# Mutating an antibody Fv against thioredoxin

The target is thioredoxin from Paenibacillaceae: MALIQVSDRDFEEIVMKSKVPVLVDFYADWCGPCRLVAPMLQELSEELHDRAVIVKVNVDDNPMTASEQHIMSIPTMKLFKDGKMAAMMIGLQPKNELTKMIHDLMQDGDHR

The starting Fv, with heavy (HC) and light (LC) chains each numbered sequentially: VH: QVQLQESGPGLVAPSQSLSITCTVSGFSLTKYPVNWVRQPPGKGLEWLGMIRPGGLTNYNSALKSRLSISKDNSKSQVFLKMNSLHTDDTARYYCARLNNIDESYWGQGTTLTVSS VL: DIVLTQSPASLSASVGETVTITCRASGNIYKMLAWYQQKQGKSPQLLVYYASNLADGVPSRFSGSGSGTQYSLKINSLQPEDFGSYYCQHLRWIGGTFGGGTKLEIK

Here is the predicted structure of the unmutated complex.
């Protein structure tokens, strides 16, 4: 199943108002490193089920979101929880590092 | 097959303007950025600027006031314009498709001489 | 703007020697650095991308390394066809830059 594409129109609703953590992959179709990330994110999305959401934003198609999020390099991934950026990762990231960051964030939210 | 080819005036007097056309084939300008790079004789490569698929441009900050990059997607052409030429602008001018990873496609370049 | 400082500017070496060229960035470039080879009269050719990956058809005697602001290109056991100029390049979604270049000459 393909990852959800998010646009300038729906970034607020899908990402900022999400009830679960959201990992946002900022990419462009011509970006070689971005193509290396895609299969790994698909695997991770399937493992997380509905506990977290992974989405993609094409920076060429969505210049307002790219500007508002201050995206200067691609790939860049941002992890959001409760409408706030919890982490930002520039360049290629190993799947295990992303998995750890998402799990740590879910545990912090569960911890009262 | 991805190809880029530059065409320009060859010789231009100082204070005039440069206009170079990059004609591309084998890919769509709506999907890939195109970069402009120059090389003065015996010197290094200098990045001039780029035009992105959506039409936004970025320029070398030292040259920004004199540069303009535009394109016509339907003609597969990218245009470089540079105003107020100096003899120091004498160089070979390249257009290139660079994907920030494993692909690098360059034209053969076109020589500009700025001389009175 | 990111500035790339490449050294040495020129280098003389013999066939069979190993050389290292360095590229220092003025800020973190997150391995988004490529190395190009340019032979006289020719367009640049990609050697290394994303700091350490060899482009297709590039001999394994070439290797790239580095992270953050410090990057290197190493050429083991130089061959006659390796003499020419070498450039590092950083390209971002919003712009790019080249290092000043290194001319590698036969001793």
């Amino acid at each position: 199943m393909a990852l959800i594409q998010v646009s300038d129109r729906d970034f607020e609703e899908i990402v900022m108002k999400s009830k679960v953590p959201v990992l946002v992959d900022f990419y462009a179709d011509w970006c070689g490193p971005c193509r290396l990330v895609a299969p790994m994110l698909q695997e991770l999305s399937e493992e997380l089920h509905d506990r977290a959401v992974i989405v993609k934003v094409n920076v060429d198609d969505n210049p307002m979101t790219a500007s508002e999020q201050h995206i200067m390099s691609i790939p860049t991934m941002k992890l959001f929880k409760d409408g706030k950026m919890a982490a930002m990762m520039i360049g290629l990231q190993p799947k295990n590092e992303l998995t750890k960051m998402i799990h740590d964030l879910m545990q912090d939210g569960d911890h009262r | 097959q991805v190809q880029l080819q530059e065409s320009g005036p060859g010789l231009v007097a100082p204070s005039q303007s440069l206009s170079i056309t990059c004609t591309v084939s084998g890919f769509s300008l709506t999907k890939y950025p195109v970069n402009w790079v120059r090389q003065p004789p015996g010197k290094g490569l200098e990045w001039l600027g780029m035009i992105r698929p959506g039409g936004l441009t970025n320029y070398n900050s030292a040259l920004k006031s004199r540069l303009s990059i535009s394109k016509d997607n339907s003609k597969s052409q990218v245009f470089l314009k540079m105003n107020s030429l100096h003899t120091d602008d004498t160089a070979r001018y390249y257009c290139a498709r660079l994907n920030n990873i494993d692909e690098s496609y360059w034209g053969q370049g076109t020589t500009l001489t700025v001389s009175s | 703007d990111i500035v790339l400082t490449q050294s040495p500017a020129s280098l003389s070496a013999s066939v069979g020697e190993t050389v290292t060229i360095t590229c220092r960035a003025s800020g973190n470039i997150y391995k988004m650095l490529a190395w190009y080879q340019q032979k006289q009269g020719k367009s640049p050719q990609l050697l290394v991308y994303y700091a350490s990956n060899l482009a297709d058809g590039v001999p394994s005697r070439f290797s790239g390394s580095g992270s953050g602001t410090q990057y290197s290109l190493k050429i083991n056991s130089l061959q006659p066809e390796d003499f020419g100029s070498y450039y590092c390049q950083h390209l971002r979604w919003i712009g790019g830059t080249f290092g000043g270049g290194t001319k590698l000459e036969i001793k």

Every structure here, like every gain, loss or unchanged result, is computed rather than measured.

## HC G54R, HC L56N, LC M32Q and LC I94L

Q: HC Gly54 and Leu56 make no steady target contact, while LC Met32 rests on target Ser73 and LC Ile94 on target Met72. What happens when all four change?

A: The mutant is predicted to improve binding and becomes the baseline. HC Arg54 meets target Asp60 and forms a salt bridge with Asp61, and LC Gln32 hydrogen-bonds to target Ser73 and the Ile74 backbone. LC Leu94 keeps the Met72 contact, while HC Asn56 finds no steady partner. Nearby, LC Trp93 adds contact with target Met72 and a hydrogen bond to the Ile71 backbone. The new polar pairings probably help, though no single mutation can be credited.

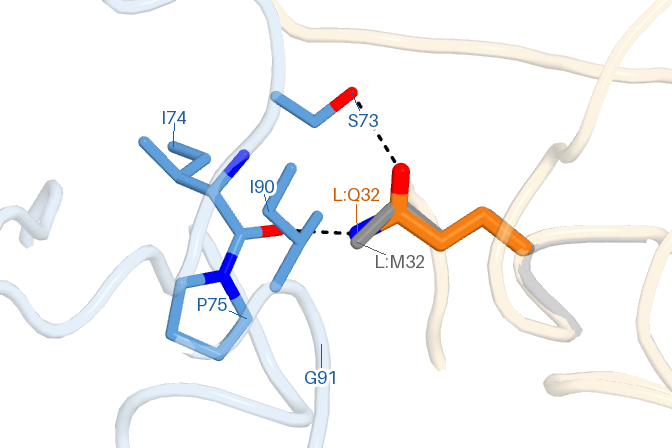
LC M32Q beside target Ser73 and Ile74, with the old side chain gray, the new one orange and the target blue. Here and below, any dashes link polar atoms that lie close in one sampled model; the description keeps to bonds found in a majority of the models.

## HC N99K

Q: HC Asn99, in CDR-H3, only grazes target Trp30. How does lysine fare there?

A: A large loss is predicted, so asparagine stays. The mutant cannot be placed reliably on the target, leaving no contacts to explain why. A long, charged side chain may fit this loop poorly.

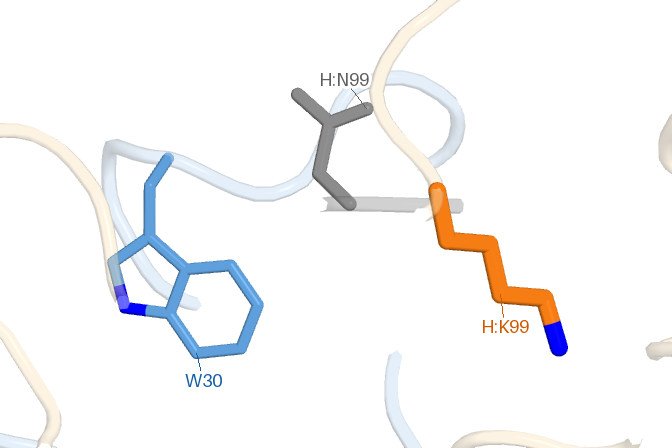
HC N99K near target Trp30.

## HC K31R

Q: HC Lys31 just brushes target Trp30. What does arginine do?

A: Predicted binding is about the same, and lysine is kept. Arginine makes equally marginal contact, as seems reasonable for a swap that preserves charge at the interface's edge.

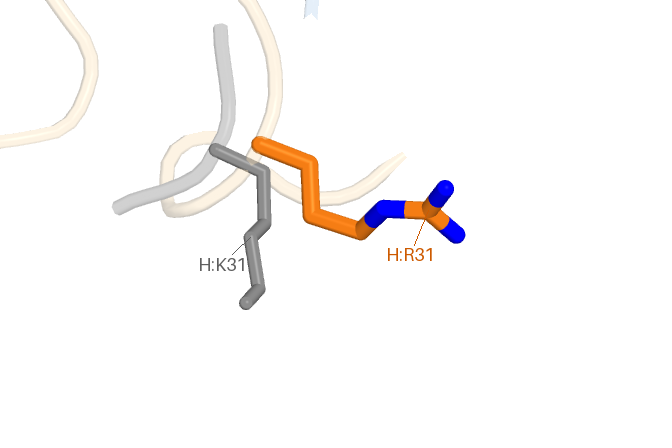
HC K31R, with no target residue close enough to draw.

## HC P53G, HC N99D, LC Y50N and LC L94M

Q: HC Pro53 lies against target Trp30, which HC Asn99 grazes. LC Tyr50 contacts target Pro33 and Leu92, hydrogen-bonding to the latter's backbone, and LC Leu94 touches target Met72. What follows from replacing them together?

A: The set is predicted to impair binding severely and is dropped. No dependable model of the complex emerges. Glycine may loosen CDR-H2, or a charge at HC 99 may be unwelcome, but the effects cannot be separated.

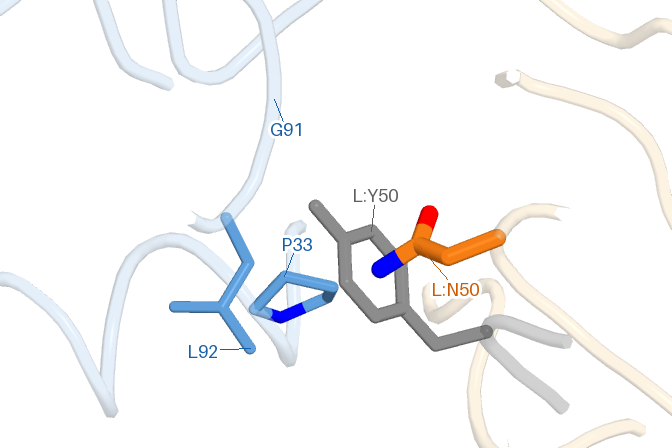
LC Y50N with target Pro33, Gly91 and Leu92.

## HC R54Y, HC N100D, LC Y30S and LC W93Y

Q: HC Arg54 pairs with target Asp61, HC Asn100 touches target Pro33, and LC Tyr30 rests on target Ile90. LC Trp93 spans a patch including target Trp30, Val59 and Ile71 through Ile74. How does this combination do?

A: It brings a large predicted loss, and the baseline stands. The bound arrangement is uncertain. Tyrosine cannot preserve the salt bridge, which is one possible cause among several.

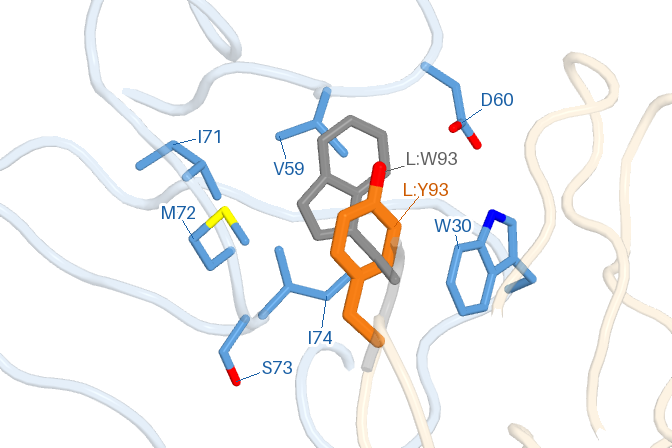
LC W93Y among target Trp30, Val59, Ile71 and Ile74.

## HC P33F, HC P53H, HC N99I and LC Q32V

Q: Both HC prolines sit against target Trp30, with HC Asn99 at its fringe, and LC Gln32 hydrogen-bonds to target Ser73 and Ile74. What comes of these mostly hydrophobic replacements?

A: Predicted binding falls sharply, and none is kept. There is no trustworthy placement to inspect, but larger rings could crowd Trp30, and valine cannot make glutamine's side-chain hydrogen bonds.

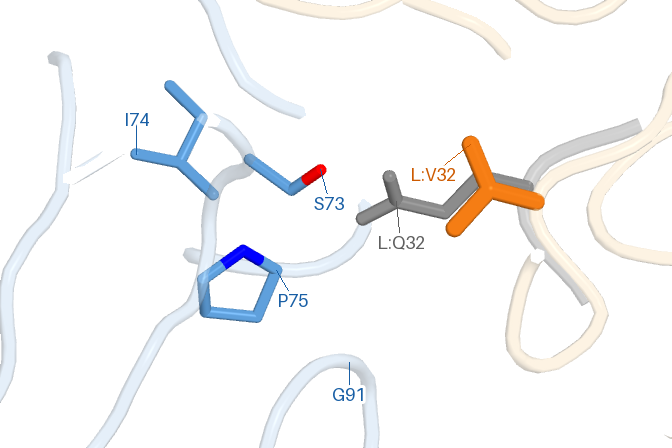
LC Q32V overlaid on the baseline pose, near target Ser73 and Ile74.

## HC I101L

Q: HC Ile101 lies against Gly32 and Pro33 in a target helix. Does moving its side-chain branch matter?

A: Yes, leucine gives a predicted gain and joins the baseline. It keeps both contacts and reaches target Leu36, while HC Asn99 gains a backbone-to-backbone hydrogen bond with target Gly32. Leucine's shape seems to let CDR-H3 settle better against the helix.

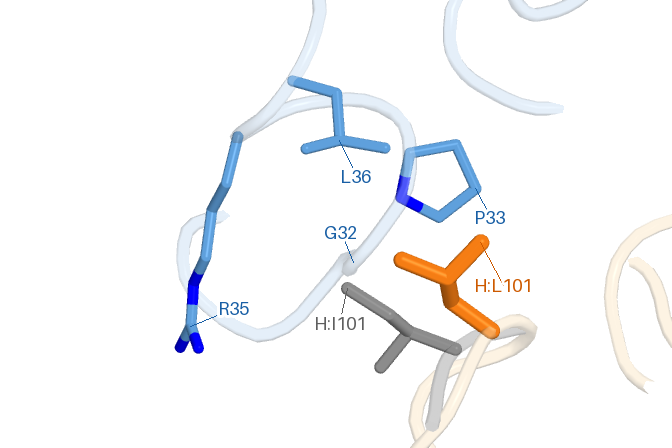
HC I101L against target Gly32, Pro33, Arg35 and Leu36.

## LC Y50N

Q: LC Tyr50 touches target Pro33 and Leu92 and hydrogen-bonds to the Leu92 backbone. What does asparagine do by itself?

A: Predicted binding hardly moves, and tyrosine stays. Asparagine only skims Leu92, so the tyrosine's contacts appear dispensable. This mutation alone probably does not explain the loss in the earlier combination.

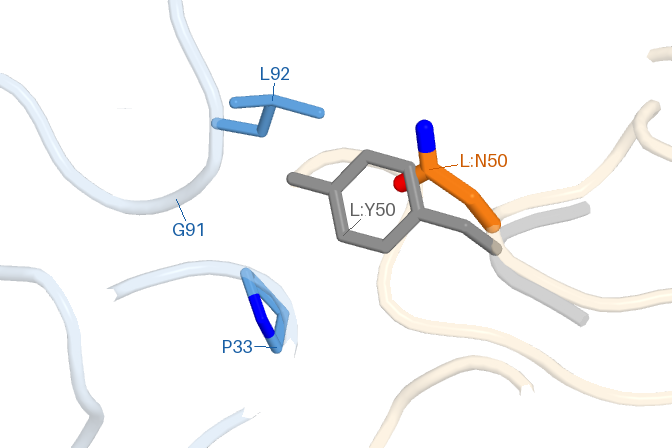
LC Y50N beside target Pro33, Gly91 and Leu92.

## HC Y32D

Q: HC Tyr32 leans on target Trp30. What if a small acid replaces its ring?

A: The predicted effect is neutral, leaving the baseline as it is. Aspartate scarcely reaches Trp30, suggesting that this particular aromatic contact contributes little.

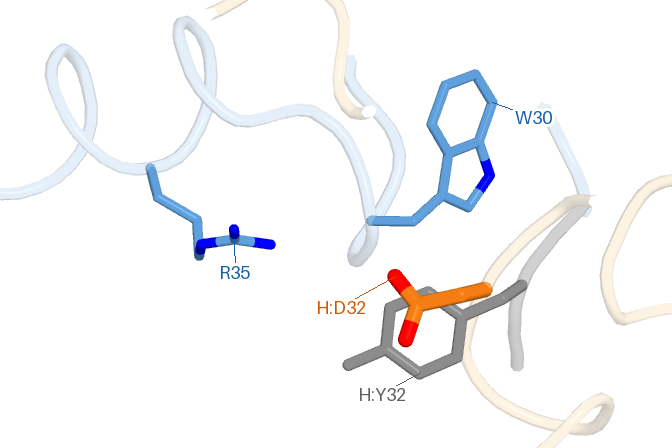
HC Y32D near target Trp30 and Arg35.

## LC W93G

Q: LC Trp93 contacts target Trp30, Val59, Ala66 and Ile71 through Ile74, and hydrogen-bonds to the Ile71 backbone. What happens without its side chain?

A: Glycine is predicted to improve binding greatly and enters the baseline. It makes only glancing contact with target Trp30 and Ile74, but HC Met50 and Arg52 now close onto Trp30, and Arg52 also meets target Asp60. The bulky indole may have been holding the heavy chain away. A residue with many contacts can still obstruct a better overall fit.

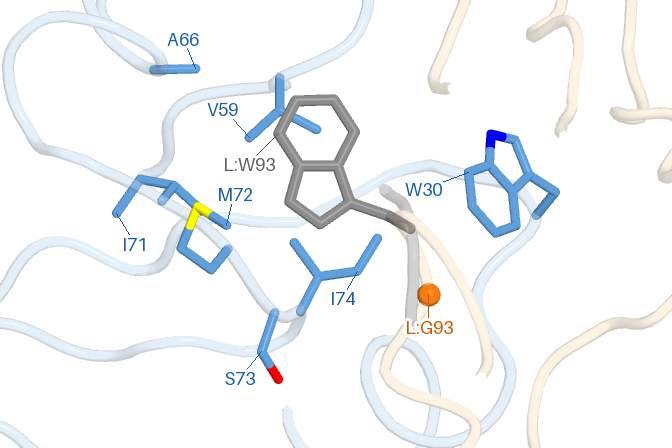
LC W93G among target Trp30, Val59, Ala66 and Ile71 through Ile74.

## HC L98A

Q: HC Leu98 lightly brushes target Trp30. What does trimming it to alanine do?

A: Neither a gain nor a loss is predicted, and leucine remains. Alanine has no steady target contact, while LC Leu94 picks up target Ser73. The HC 98 side chain apparently supplies little.

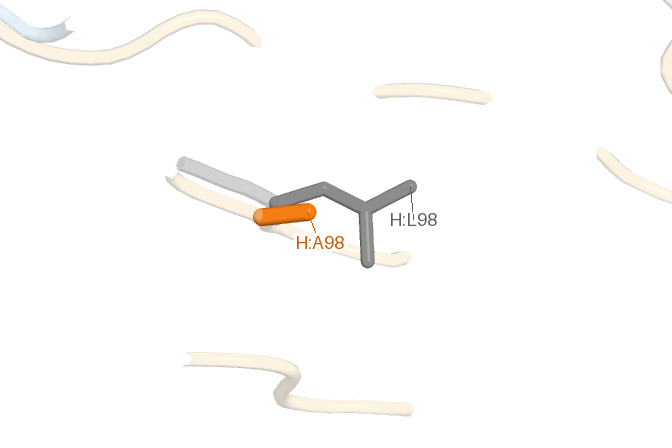
HC L98A, with no target residue near enough to show.

## LC R92P

Q: LC Arg92 lies along target Met72 and Ser73, hydrogen-bonds to the Met72 backbone, and pairs its own backbone with that of target Ile74. How does proline compare?

A: The two are about level in predicted binding, so arginine is retained. Proline gives up Met72 but preserves the Ser73 contact and the backbone bond to Ile74. The main chain may be what counts here.

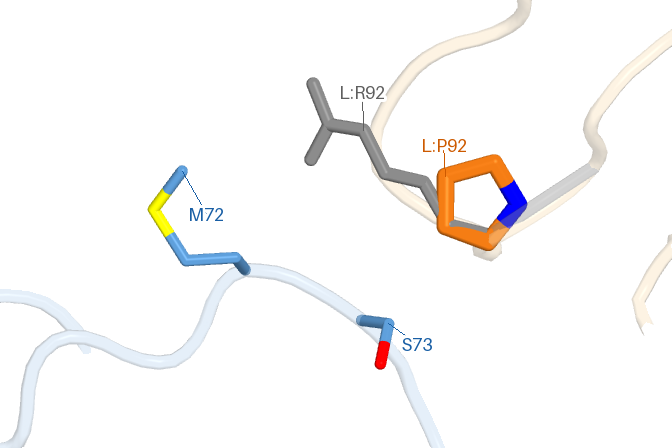
LC R92P beside target Met72 and Ser73.

## HC L98F

Q: HC Leu98 is still at the fringe of target Trp30. What about an aromatic ring?

A: Predicted binding is essentially unchanged, and the baseline holds. Phenylalanine also just grazes Trp30, and HC Arg52 loses its contact with that ring. Both smaller and larger side chains seem tolerated.

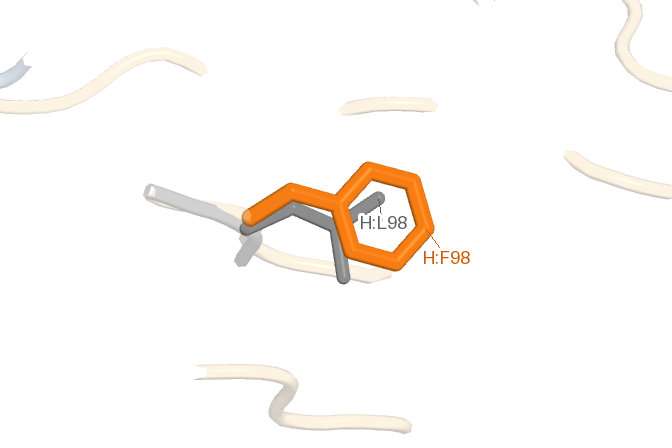
HC L98F, with no target residue within drawing distance.

## HC Y32E, HC R52F, HC N56D and HC N99S

Q: HC Tyr32 and Arg52 touch target Trp30, and Arg52 forms a salt bridge with target Asp60. HC Asn56 and Asn99 hydrogen-bond to the backbones of target Asp60 and Gly32, respectively. What is the joint effect of changing them?

A: The predicted loss is large, and the mutant is discarded. Its position on the target is unresolved. Removing a positive charge and adding an acid near Asp60 could cause repulsion, although no mutation is isolated.

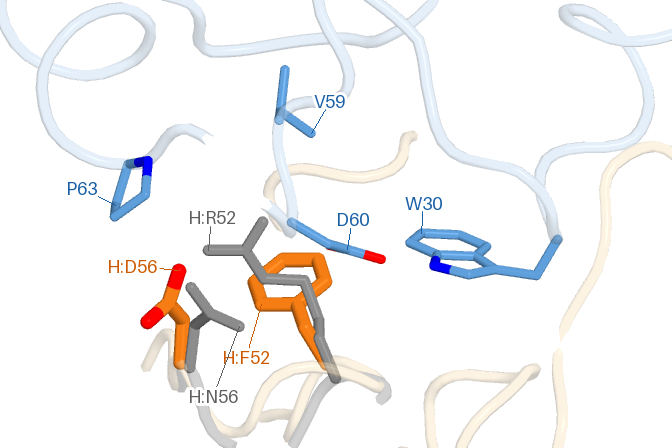
HC R52F and N56D overlaid on the baseline pose, with target Trp30, Val59, Asp60 and Pro63.

## LC G93F

Q: LC Gly93 scarcely meets target Trp30 and Ile74. What does phenylalanine bring?

A: It is predicted to impair binding greatly, so glycine stays. The ring contacts target Val59 and Ile71 through Ile74, but HC Met50 and Arg52 leave target Trp30, and Arg52 loses its packing against target Asp60. This mirrors the tryptophan result and supports the idea that bulk here displaces the heavy chain.

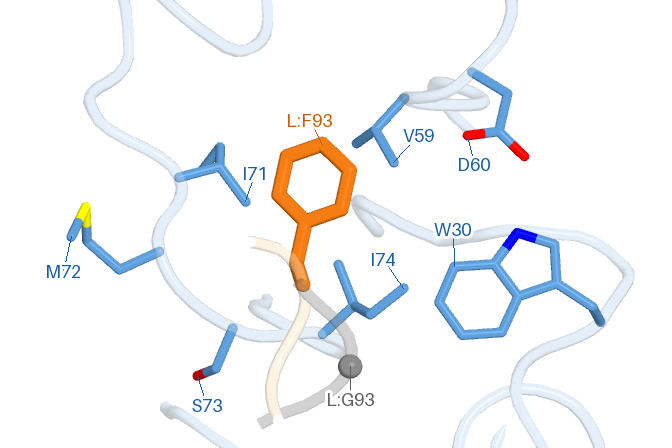
LC G93F among target Trp30, Val59, Asp60 and Ile71 through Ile74.

## HC P33Y, HC M50E, HC L101Q and LC Y50L

Q: HC Pro33 and Met50 press against target Trp30, HC Leu101 covers target Gly32, Pro33 and Leu36, and LC Tyr50 meets target Pro33 and Leu92. Where do these mutations lead?

A: They lead to a steep predicted loss and are not kept. No reliable complex is available to explain it. Polar replacements at two hydrophobic contacts may be costly, as may a larger residue at HC 33.

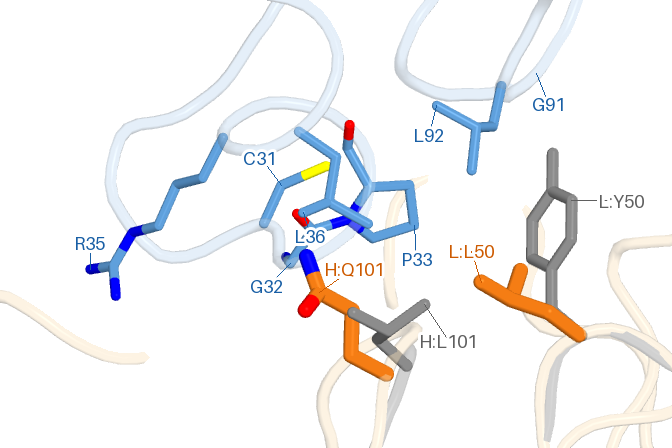
HC L101Q and LC Y50L overlaid on the baseline pose, near target Gly32, Pro33, Leu36 and Leu92.

## HC P33L

Q: HC Pro33 rests on target Trp30. How does another nonpolar residue behave?

A: Leucine is predicted to impair binding severely, and proline remains. Leucine still touches Trp30, and LC Leu94 now does too, but HC Met50 loses that contact. Proline's compact, rigid ring may be what lets its neighbours fit around the tryptophan.

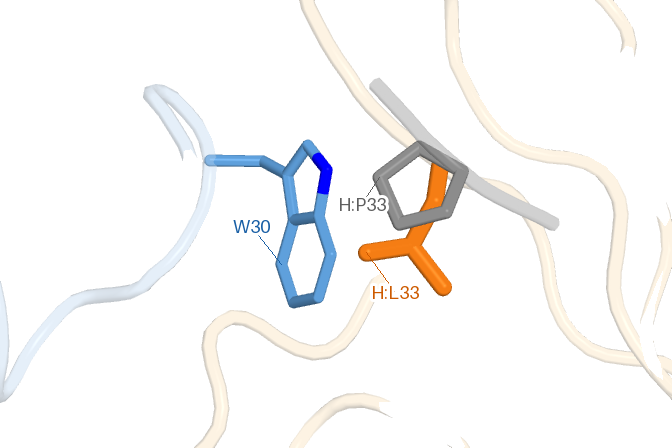
HC P33L against target Trp30.

## HC N56L

Q: HC Asn56 hydrogen-bonds to the backbone of target Asp60. What does restoring the original leucine do?

A: It leaves predicted binding about level, and asparagine is kept. Leucine trades the hydrogen bond for contact with target Asp60 and Pro63. LC Leu94 gains target Ser73, while HC Arg52 loses its packing against Asp60. These changes may roughly cancel.

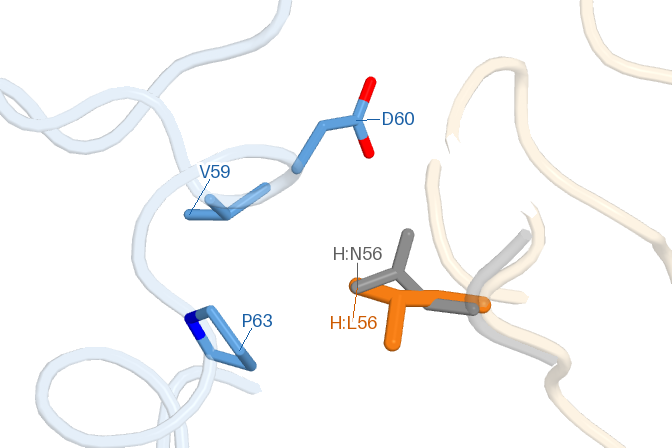
HC N56L near target Val59, Asp60 and Pro63.

## The final design and what the predictions favor

The best design is the baseline reached with LC W93G: VH: QVQLQESGPGLVAPSQSLSITCTVSGFSLTKYPVNWVRQPPGKGLEWLGMIRPRGNTNYNSALKSRLSISKDNSKSQVFLKMNSLHTDDTARYYCARLNNLDESYWGQGTTLTVSS VL: DIVLTQSPASLSASVGETVTITCRASGNIYKQLAWYQQKQGKSPQLLVYYASNLADGVPSRFSGSGSGTQYSLKINSLQPEDFGSYYCQHLRGLGGTFGGGTKLEIK

It carries HC G54R, L56N and I101L with LC M32Q, W93G and I94L. It shows a large predicted gain over the start, and its interface is modelled with confidence.

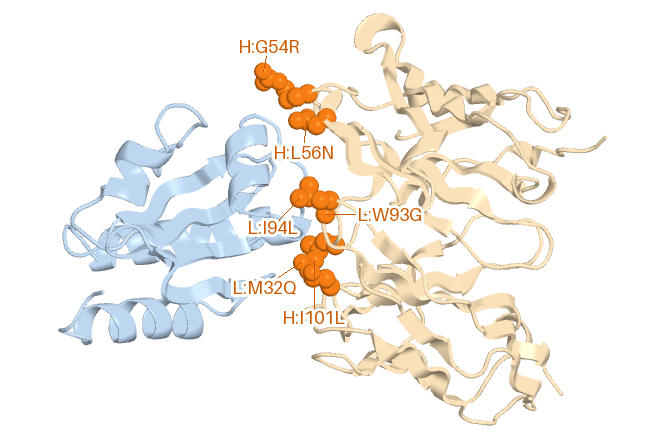
The final complex, with the target pale blue, the binder pale orange and side chains that differ from the start as orange spheres.

The predictions favor a close heavy-chain fit around target Trp30, involving HC Pro33, Met50, Arg52 and Pro53. Single mutations most clearly support compact proline at HC 33, glycine at LC 93, which seems to make room for that fit, and leucine at HC 101 against the helix bearing target Pro33 and Leu36.

They also appear to favor positive charges at HC 52 and 54 facing target Asp60 and Asp61, and a hydrogen-bonding side chain at LC 32 beside target Ser73, though that evidence comes from combined mutations. LC 92 supplies a backbone bond to target Ile74, and LC Leu94 offers a hydrophobic surface to target Ile71, Met72 and Ile74. HC 31, 32, 56 and 98 and LC 50 and 92 tolerate the single replacements tried.

The predictions argue against a bulky aromatic at LC 93, leucine at HC 33 and lysine at HC 99. Less certainly, they disfavor acids facing target Asp60 and polar residues at HC 50 and 101. Overall, they reward the fit of both chains together more than extensive contact by any one side chain.